# Antibody Fv design against a DUF1876 domain-containing protein

The starting design was an antibody Fv that lay across a helix and the neighboring strands of its target, a DUF1876 domain-containing protein. All structures and binding changes described here were computed, not measured in the lab.

Target sequence: MTTQHWNIDLSFEEDGTRTACKASLTGPNAPGVEGKGIARRNPGDTPDAKIGEELAAARACSELAHELVGRAAADVESHTHRPADIGM

Starting design: VH: EVQLVQSGAEVKKPGSSVKVSCKASGYTFTVPYIHWVRQAPGQSLEWIGYIHRTYGETDYNQKFKNRATLTVDNPTNTAYMELSSLRSEDTAFYYCVNFKSDSSYWGQGTLVTVSS VL: DIQLTQSPSTLSASVGDRVTITCRASESIEERVFSYFTWFQQKPGKAPKLLMYAADKLASGVPSRFSGSGSGTEFTLTISSLQPDDFATYYCQQYDNFGVSFGQGTKVEVK

Numbering runs sequentially along each chain. On the target's helix, heavy-chain Phe29 rested on His66, Glu57 paired with Arg59, and Lys100 paired with Glu67. The light-chain loops covered the strands, with Val33 against target Ser11 to Glu13 and Phe34 against target Lys22, Lys36 and Ile38.

## Step 1

With heavy-chain Lys100→Tyr and light-chain Arg32→Lys, Phe34→His and Tyr36→Val, the binder was predicted to bind far less avidly than the starting design. No reliable pose emerged. Tyrosine could not replace Lys100's salt bridge to target Glu67, nor valine Tyr36's hydrogen bond to target Glu34, though neither loss was tested alone.

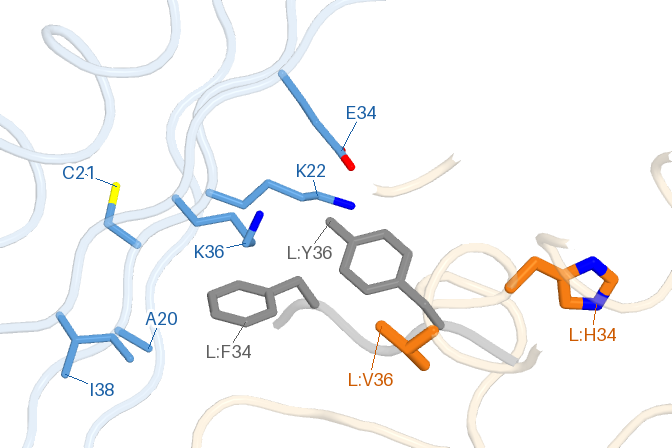
Light-chain Phe34→His and Tyr36→Val overlaid on the earlier pose near target Lys22, Glu34 and Lys36, with old side chains gray, new ones orange and target residues blue. In every panel, a dashed line is a polar contact in that particular model; some don't hold up in repeat predictions, and the text doesn't count them.

## Step 2

With heavy-chain Phe29→Trp, Tyr55→Val and Lys100→Asp and light-chain Asn97→Arg, predicted affinity fell steeply. The binder's placement became uncertain. Aspartate at 100 would face target Glu67 with a like charge, one plausible cause among several.

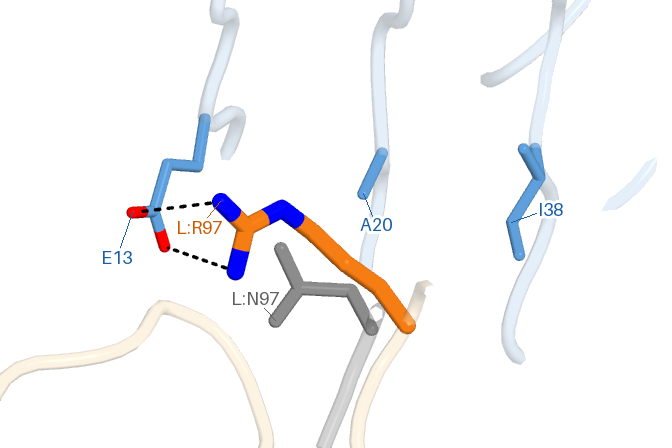
Light-chain Asn97→Arg with target Glu13, Ala20 and Ile38.

## Step 3

With heavy-chain Tyr33→Leu alone, the modelled binder held the target much less firmly. No dependable pose remained. This CDR-H1 tyrosine had hydrogen-bonded to the backbone of target Ile38. Leucine lacks both the hydroxyl and the flat ring, so either might have mattered.

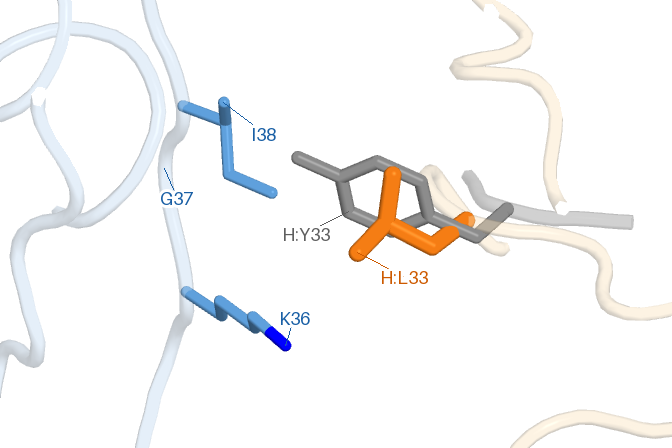
Heavy-chain Tyr33→Leu with target Lys36, Gly37 and Ile38.

## Step 4

Heavy-chain Phe29→Leu with light-chain Arg32→His, Val33→Ala and Phe98→Gln left the binder far less sticky in the prediction. It found no convincing pose. Shrinking Val33 and removing the rings beside target His66 and Arg18 may have cost too much packing surface.

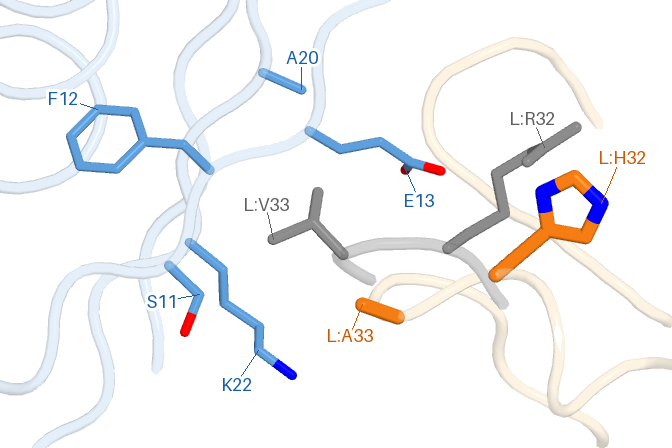
Light-chain Val33→Ala and Arg32→His with target Ser11, Phe12 and Glu13.

## Step 5

With heavy-chain Phe29→Tyr, Tyr33→Phe and Ser101→Lys and light-chain Asn97→Ala, the binder was expected to bind more avidly, and it became the best design so far. Tyr29 extended its contact from target His66 to Val69 and Gly70. Lys101 hydrogen-bonded to the backbone of target Gly32, while Ala97 traded a hydrogen bond with target Glu13 for a backbone bond to Lys36.

Phe33 lay against target Lys36 and Ile38, suggesting that the ring mattered more there than the hydroxyl. No single change could be credited.

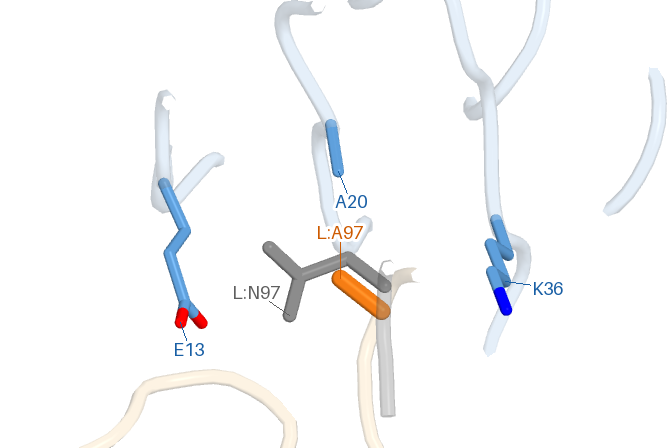
Light-chain Asn97→Ala with target Glu13, Ala20 and Lys36.

## Step 6

With light-chain Asp96→Glu, computed affinity rose, and the change was kept. This CDR-L3 residue made the same backbone hydrogen bond to target Lys36 as before, so its own contacts did not explain the gain. Elsewhere, heavy-chain Glu57 and Asp59 picked up salt bridges to target Arg59 and Arg40 respectively, hinting at a small adjustment in fit.

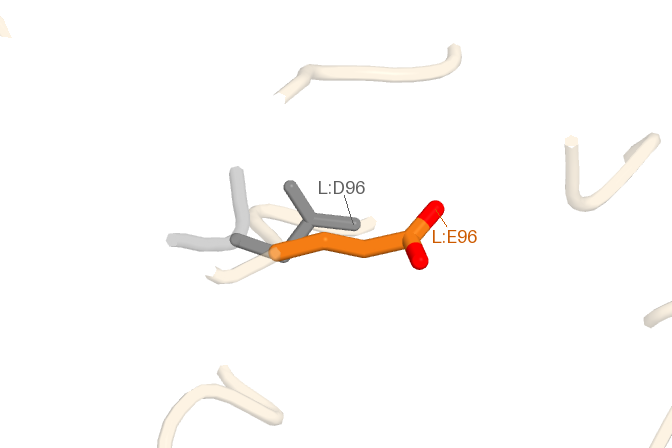
Light-chain Asp96→Glu, with no target residue close enough to draw.

## Step 7

With heavy-chain Tyr27→Asn and Phe33→Leu and light-chain Phe34→Leu and Tyr95→His, the modelled binder held on far less firmly than the best design so far. Heavy-chain Asn27 left target Gly70, and Leu33 made no stable contact, echoing step 3. Light-chain Leu34 and His95 both lost target Lys36, whose long side chain may favor broad aromatic neighbors.

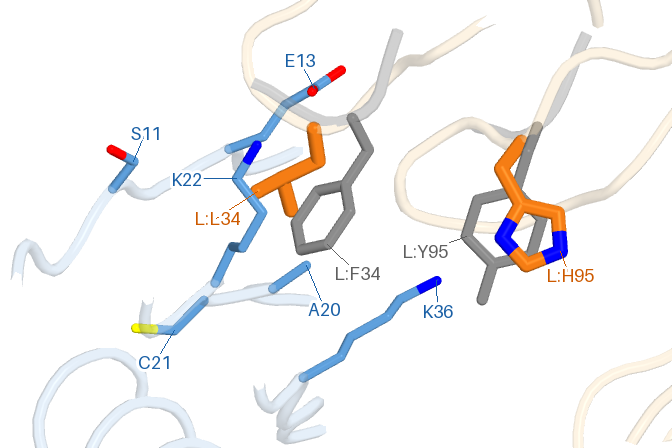
Light-chain Phe34→Leu and Tyr95→His with target Ala20, Cys21, Lys22 and Lys36.

## Step 8

Heavy-chain Thr30→Arg with light-chain Val33→Tyr, Phe34→Arg and Tyr95→Asp made the binder much less sticky in the model. Arg30 and Asp95 formed salt bridges to target Glu67 and Lys36, but Arg30 also came near the like-charged target Arg71. Light-chain Tyr33 touched only Glu13, and Arg34 lost hold of the strands. The new charge pairs apparently could not offset the lost packing.

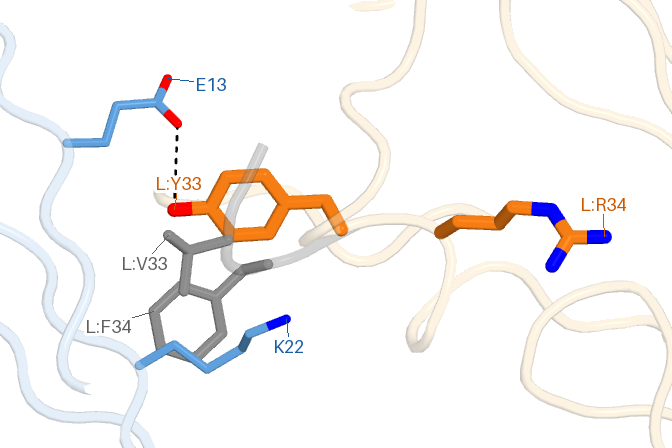
Light-chain Val33→Tyr and Phe34→Arg with target Glu13 and Lys22, the old binder overlaid on the new pose.

## Step 9

With light-chain Arg32→Lys, the binder was predicted to bind about as avidly as the best design so far, and the change was not kept. Arginine had rested on target Glu13, whereas lysine only grazed it, suggesting that this contact contributed little.

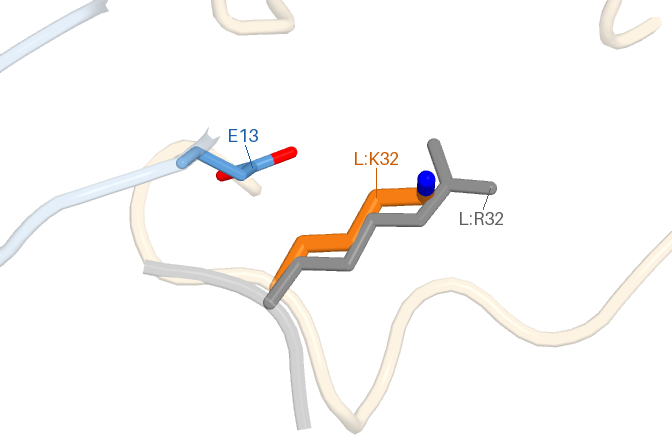
Light-chain Arg32→Lys with target Glu13.

## Step 10

With heavy-chain Pro32→Asn and Thr58→Ala and light-chain Arg32→Lys and Phe37→Leu, predicted affinity rose, and all four were carried forward. Proline had only leaned on target Glu63, whereas the asparagine amide hydrogen-bonded to it. Heavy-chain Tyr27, Thr30 and Lys100 also added helix contacts.

Ala58 kept the backbone bond to target Arg40, Lys32 again grazed Glu13, and Leu37 made no lasting contact. Asn32 was thus a plausible contributor, though it was never isolated.

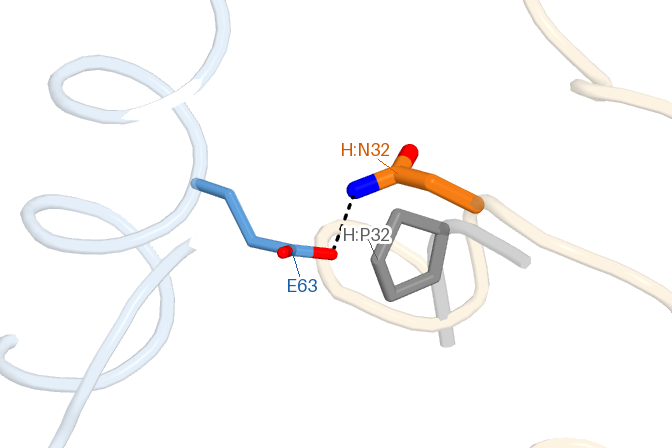
Heavy-chain Pro32→Asn with target Glu63.

## Step 11

With heavy-chain Glu57→Tyr and light-chain Phe34→Trp, Tyr36→Asn and Glu96→Tyr, the binder's computed hold was far less firm. Trp34 reached more of the strands, but Tyr57 gave up the salt bridge to target Arg59. Asn36 lost the hydrogen bonds to target Lys22 and Glu34, and Tyr96 the backbone bond to Lys36. Extra bulk seemed a poor substitute for these polar links.

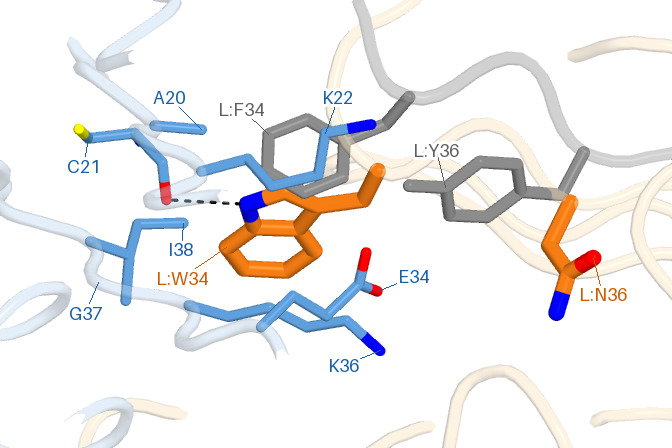
Light-chain Phe34→Trp and Tyr36→Asn with target Cys21, Lys22, Glu34 and Lys36.

## Step 12

Light-chain Glu31→Lys left the modelled binder about as sticky as before and was not adopted. Neither residue engaged the target consistently, probably explaining why the charge reversal was tolerated.

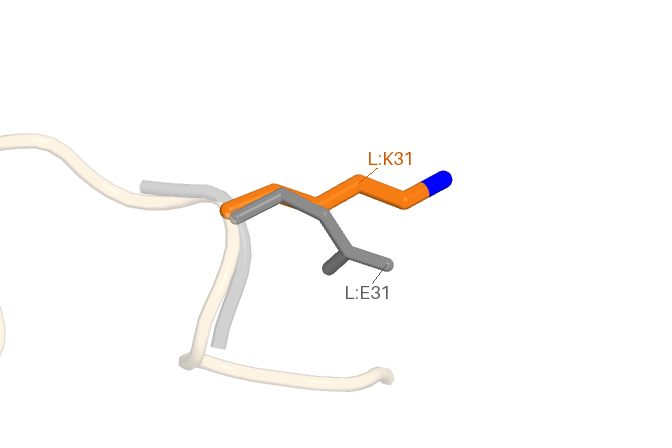
Light-chain Glu31→Lys, with no target residue near enough to show.

## Step 13

With heavy-chain Tyr29→Phe, Tyr55→Asp and Asp59→Ala and light-chain Phe34→Lys, the binder was expected to bind far less avidly. It could not be placed reliably. Alanine could not keep Asp59's salt bridges to target Arg18 and Arg40, and Lys34 would sit beside target Lys22 and Lys36, possibly repelling them.

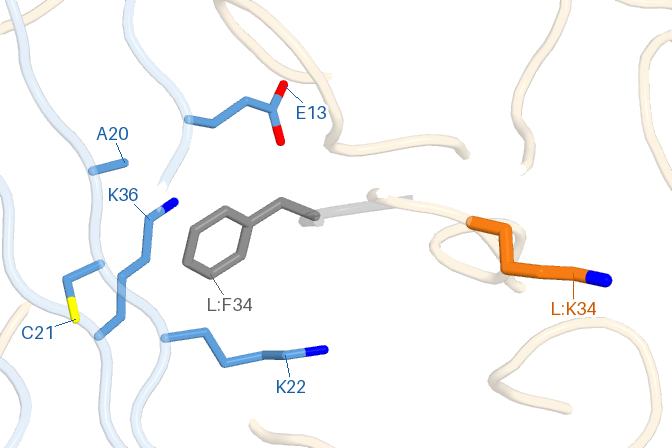
Light-chain Phe34→Lys overlaid on the earlier pose near target Ala20, Lys22 and Lys36.

## Step 14

With heavy-chain Ala58→Ser and light-chain Lys32→Arg, Glu96→Asp and Ala97→Ser, predicted affinity dropped sharply. The pose shifted, losing the backbone bonds from Ala58 to target Arg40 and from light-chain 96 and 97 to target Lys36. The contacts did not reveal why such conservative changes moved the binder.

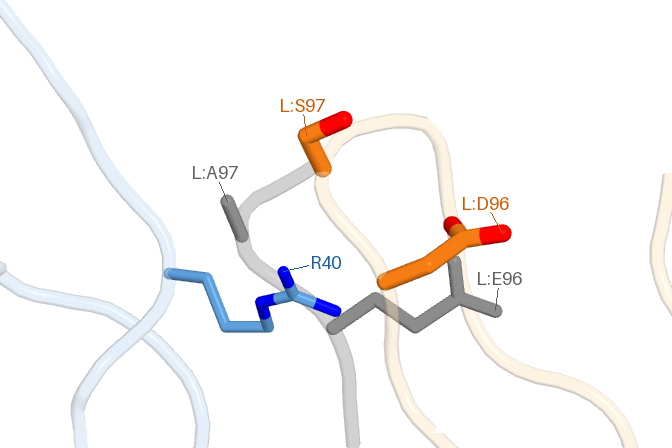
Light-chain Ala97→Ser and Glu96→Asp with target Arg40, the old binder overlaid on the new pose.

## Step 15

With light-chain Ile29→Leu, the modelled binder held on about as firmly, and the change was not retained. Neither side chain made stable target contact. As in step 12, light-chain Tyr36 lost its hydrogen bond to target Lys22 at no evident cost.

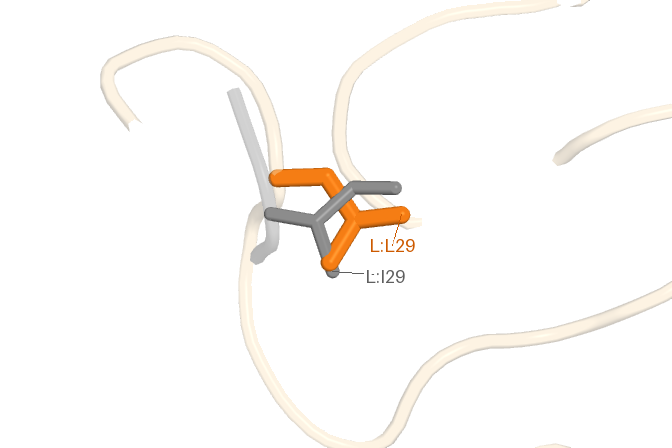
Light-chain Ile29→Leu, with no target residue within drawing range.

## Step 16

Heavy-chain Tyr29→Ala and His52→Gln with light-chain Tyr95→Gln and Glu96→Asp left predicted stickiness about level, and none was kept. Ala29 still touched target His66, and Asp96 retained its backbone bond. Gln95 lost target Lys36, perhaps offset by Gln52's new hydrogen bond to the backbone of target Ile38. Neither tyrosine appeared indispensable.

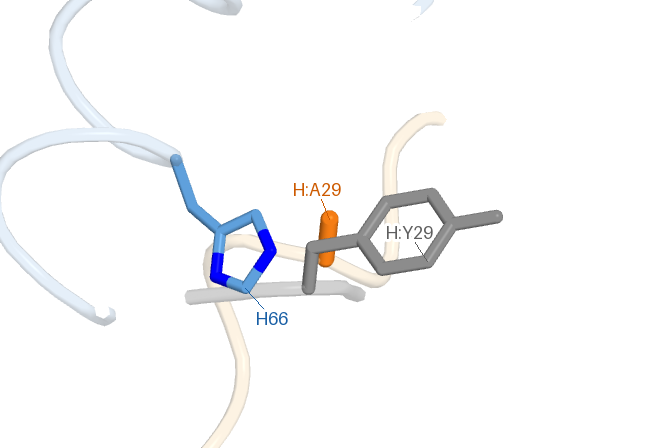
Heavy-chain Tyr29→Ala with target His66.

## Step 17

With heavy-chain Tyr29→Glu, Tyr55→Gln and Lys101→Ser and light-chain Tyr95→Ala, the binder was predicted to bind less avidly than the best design so far. The new heavy-chain residues kept their partners, but Ala95 lost target Lys36. Salt bridges from heavy-chain Glu57 to target Arg59 and from Asp59 to target Arg40 also disappeared, which may have contributed.

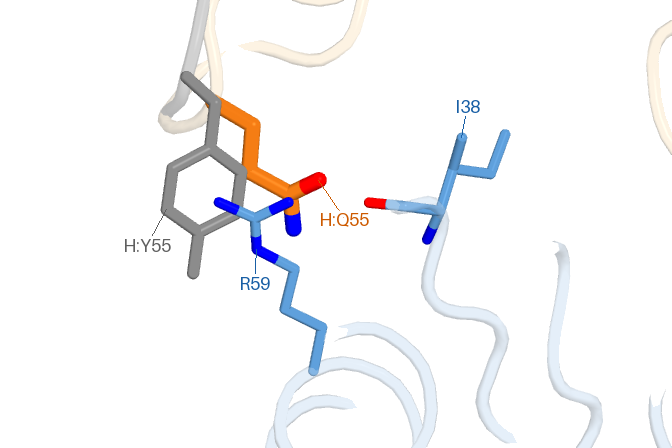
Heavy-chain Tyr55→Gln with target Ile38 and Arg59.

## The resulting design

The best design overall came from step 10 and included the changes from steps 5 and 6. It had a confidently modelled interface and was predicted to bind far better than the start.

Final design: VH: EVQLVQSGAEVKKPGSSVKVSCKASGYTYTVNFIHWVRQAPGQSLEWIGYIHRTYGEADYNQKFKNRATLTVDNPTNTAYMELSSLRSEDTAFYYCVNFKKDSSYWGQGTLVTVSS VL: DIQLTQSPSTLSASVGDRVTITCRASESIEEKVFSYLTWFQQKPGKAPKLLMYAADKLASGVPSRFSGSGSGTEFTLTISSLQPDDFATYYCQQYEAFGVSFGQGTKVEVK

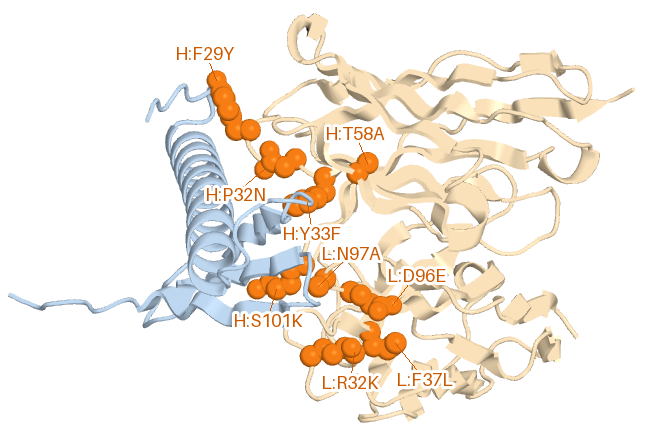
The final complex, with the target pale blue, the binder pale orange and side chains that differ from the start as orange spheres.

## What the target wants

On the strands, the predictions favored an aromatic ring at heavy-chain 33 against target Lys36 and Ile38, with light-chain Val33, Phe34 and Phe98 packed alongside and Tyr36 bonding to target Glu34. Glutamate beat aspartate at light-chain 96 when compared alone, and the best design paired it with Ala97, both bonding to target Lys36 through the backbone.

Around that patch, they favored complementary polar side chains on the heavy chain: Asn32 for target Glu63, Lys100 for Glu67, Glu57 for Arg59, and Asp59 for Arg18 and Arg40. Light-chain 29, 31 and 32 tolerated the changes tried singly.

The clearest thing to avoid was leucine at heavy-chain 33. Every variant replacing light-chain Phe34 or heavy-chain Lys100 was also predicted to bind far worse, though always alongside other changes. The predictions thus favored preserving the packed rings and existing salt bridges over trading them for new charges or extra bulk.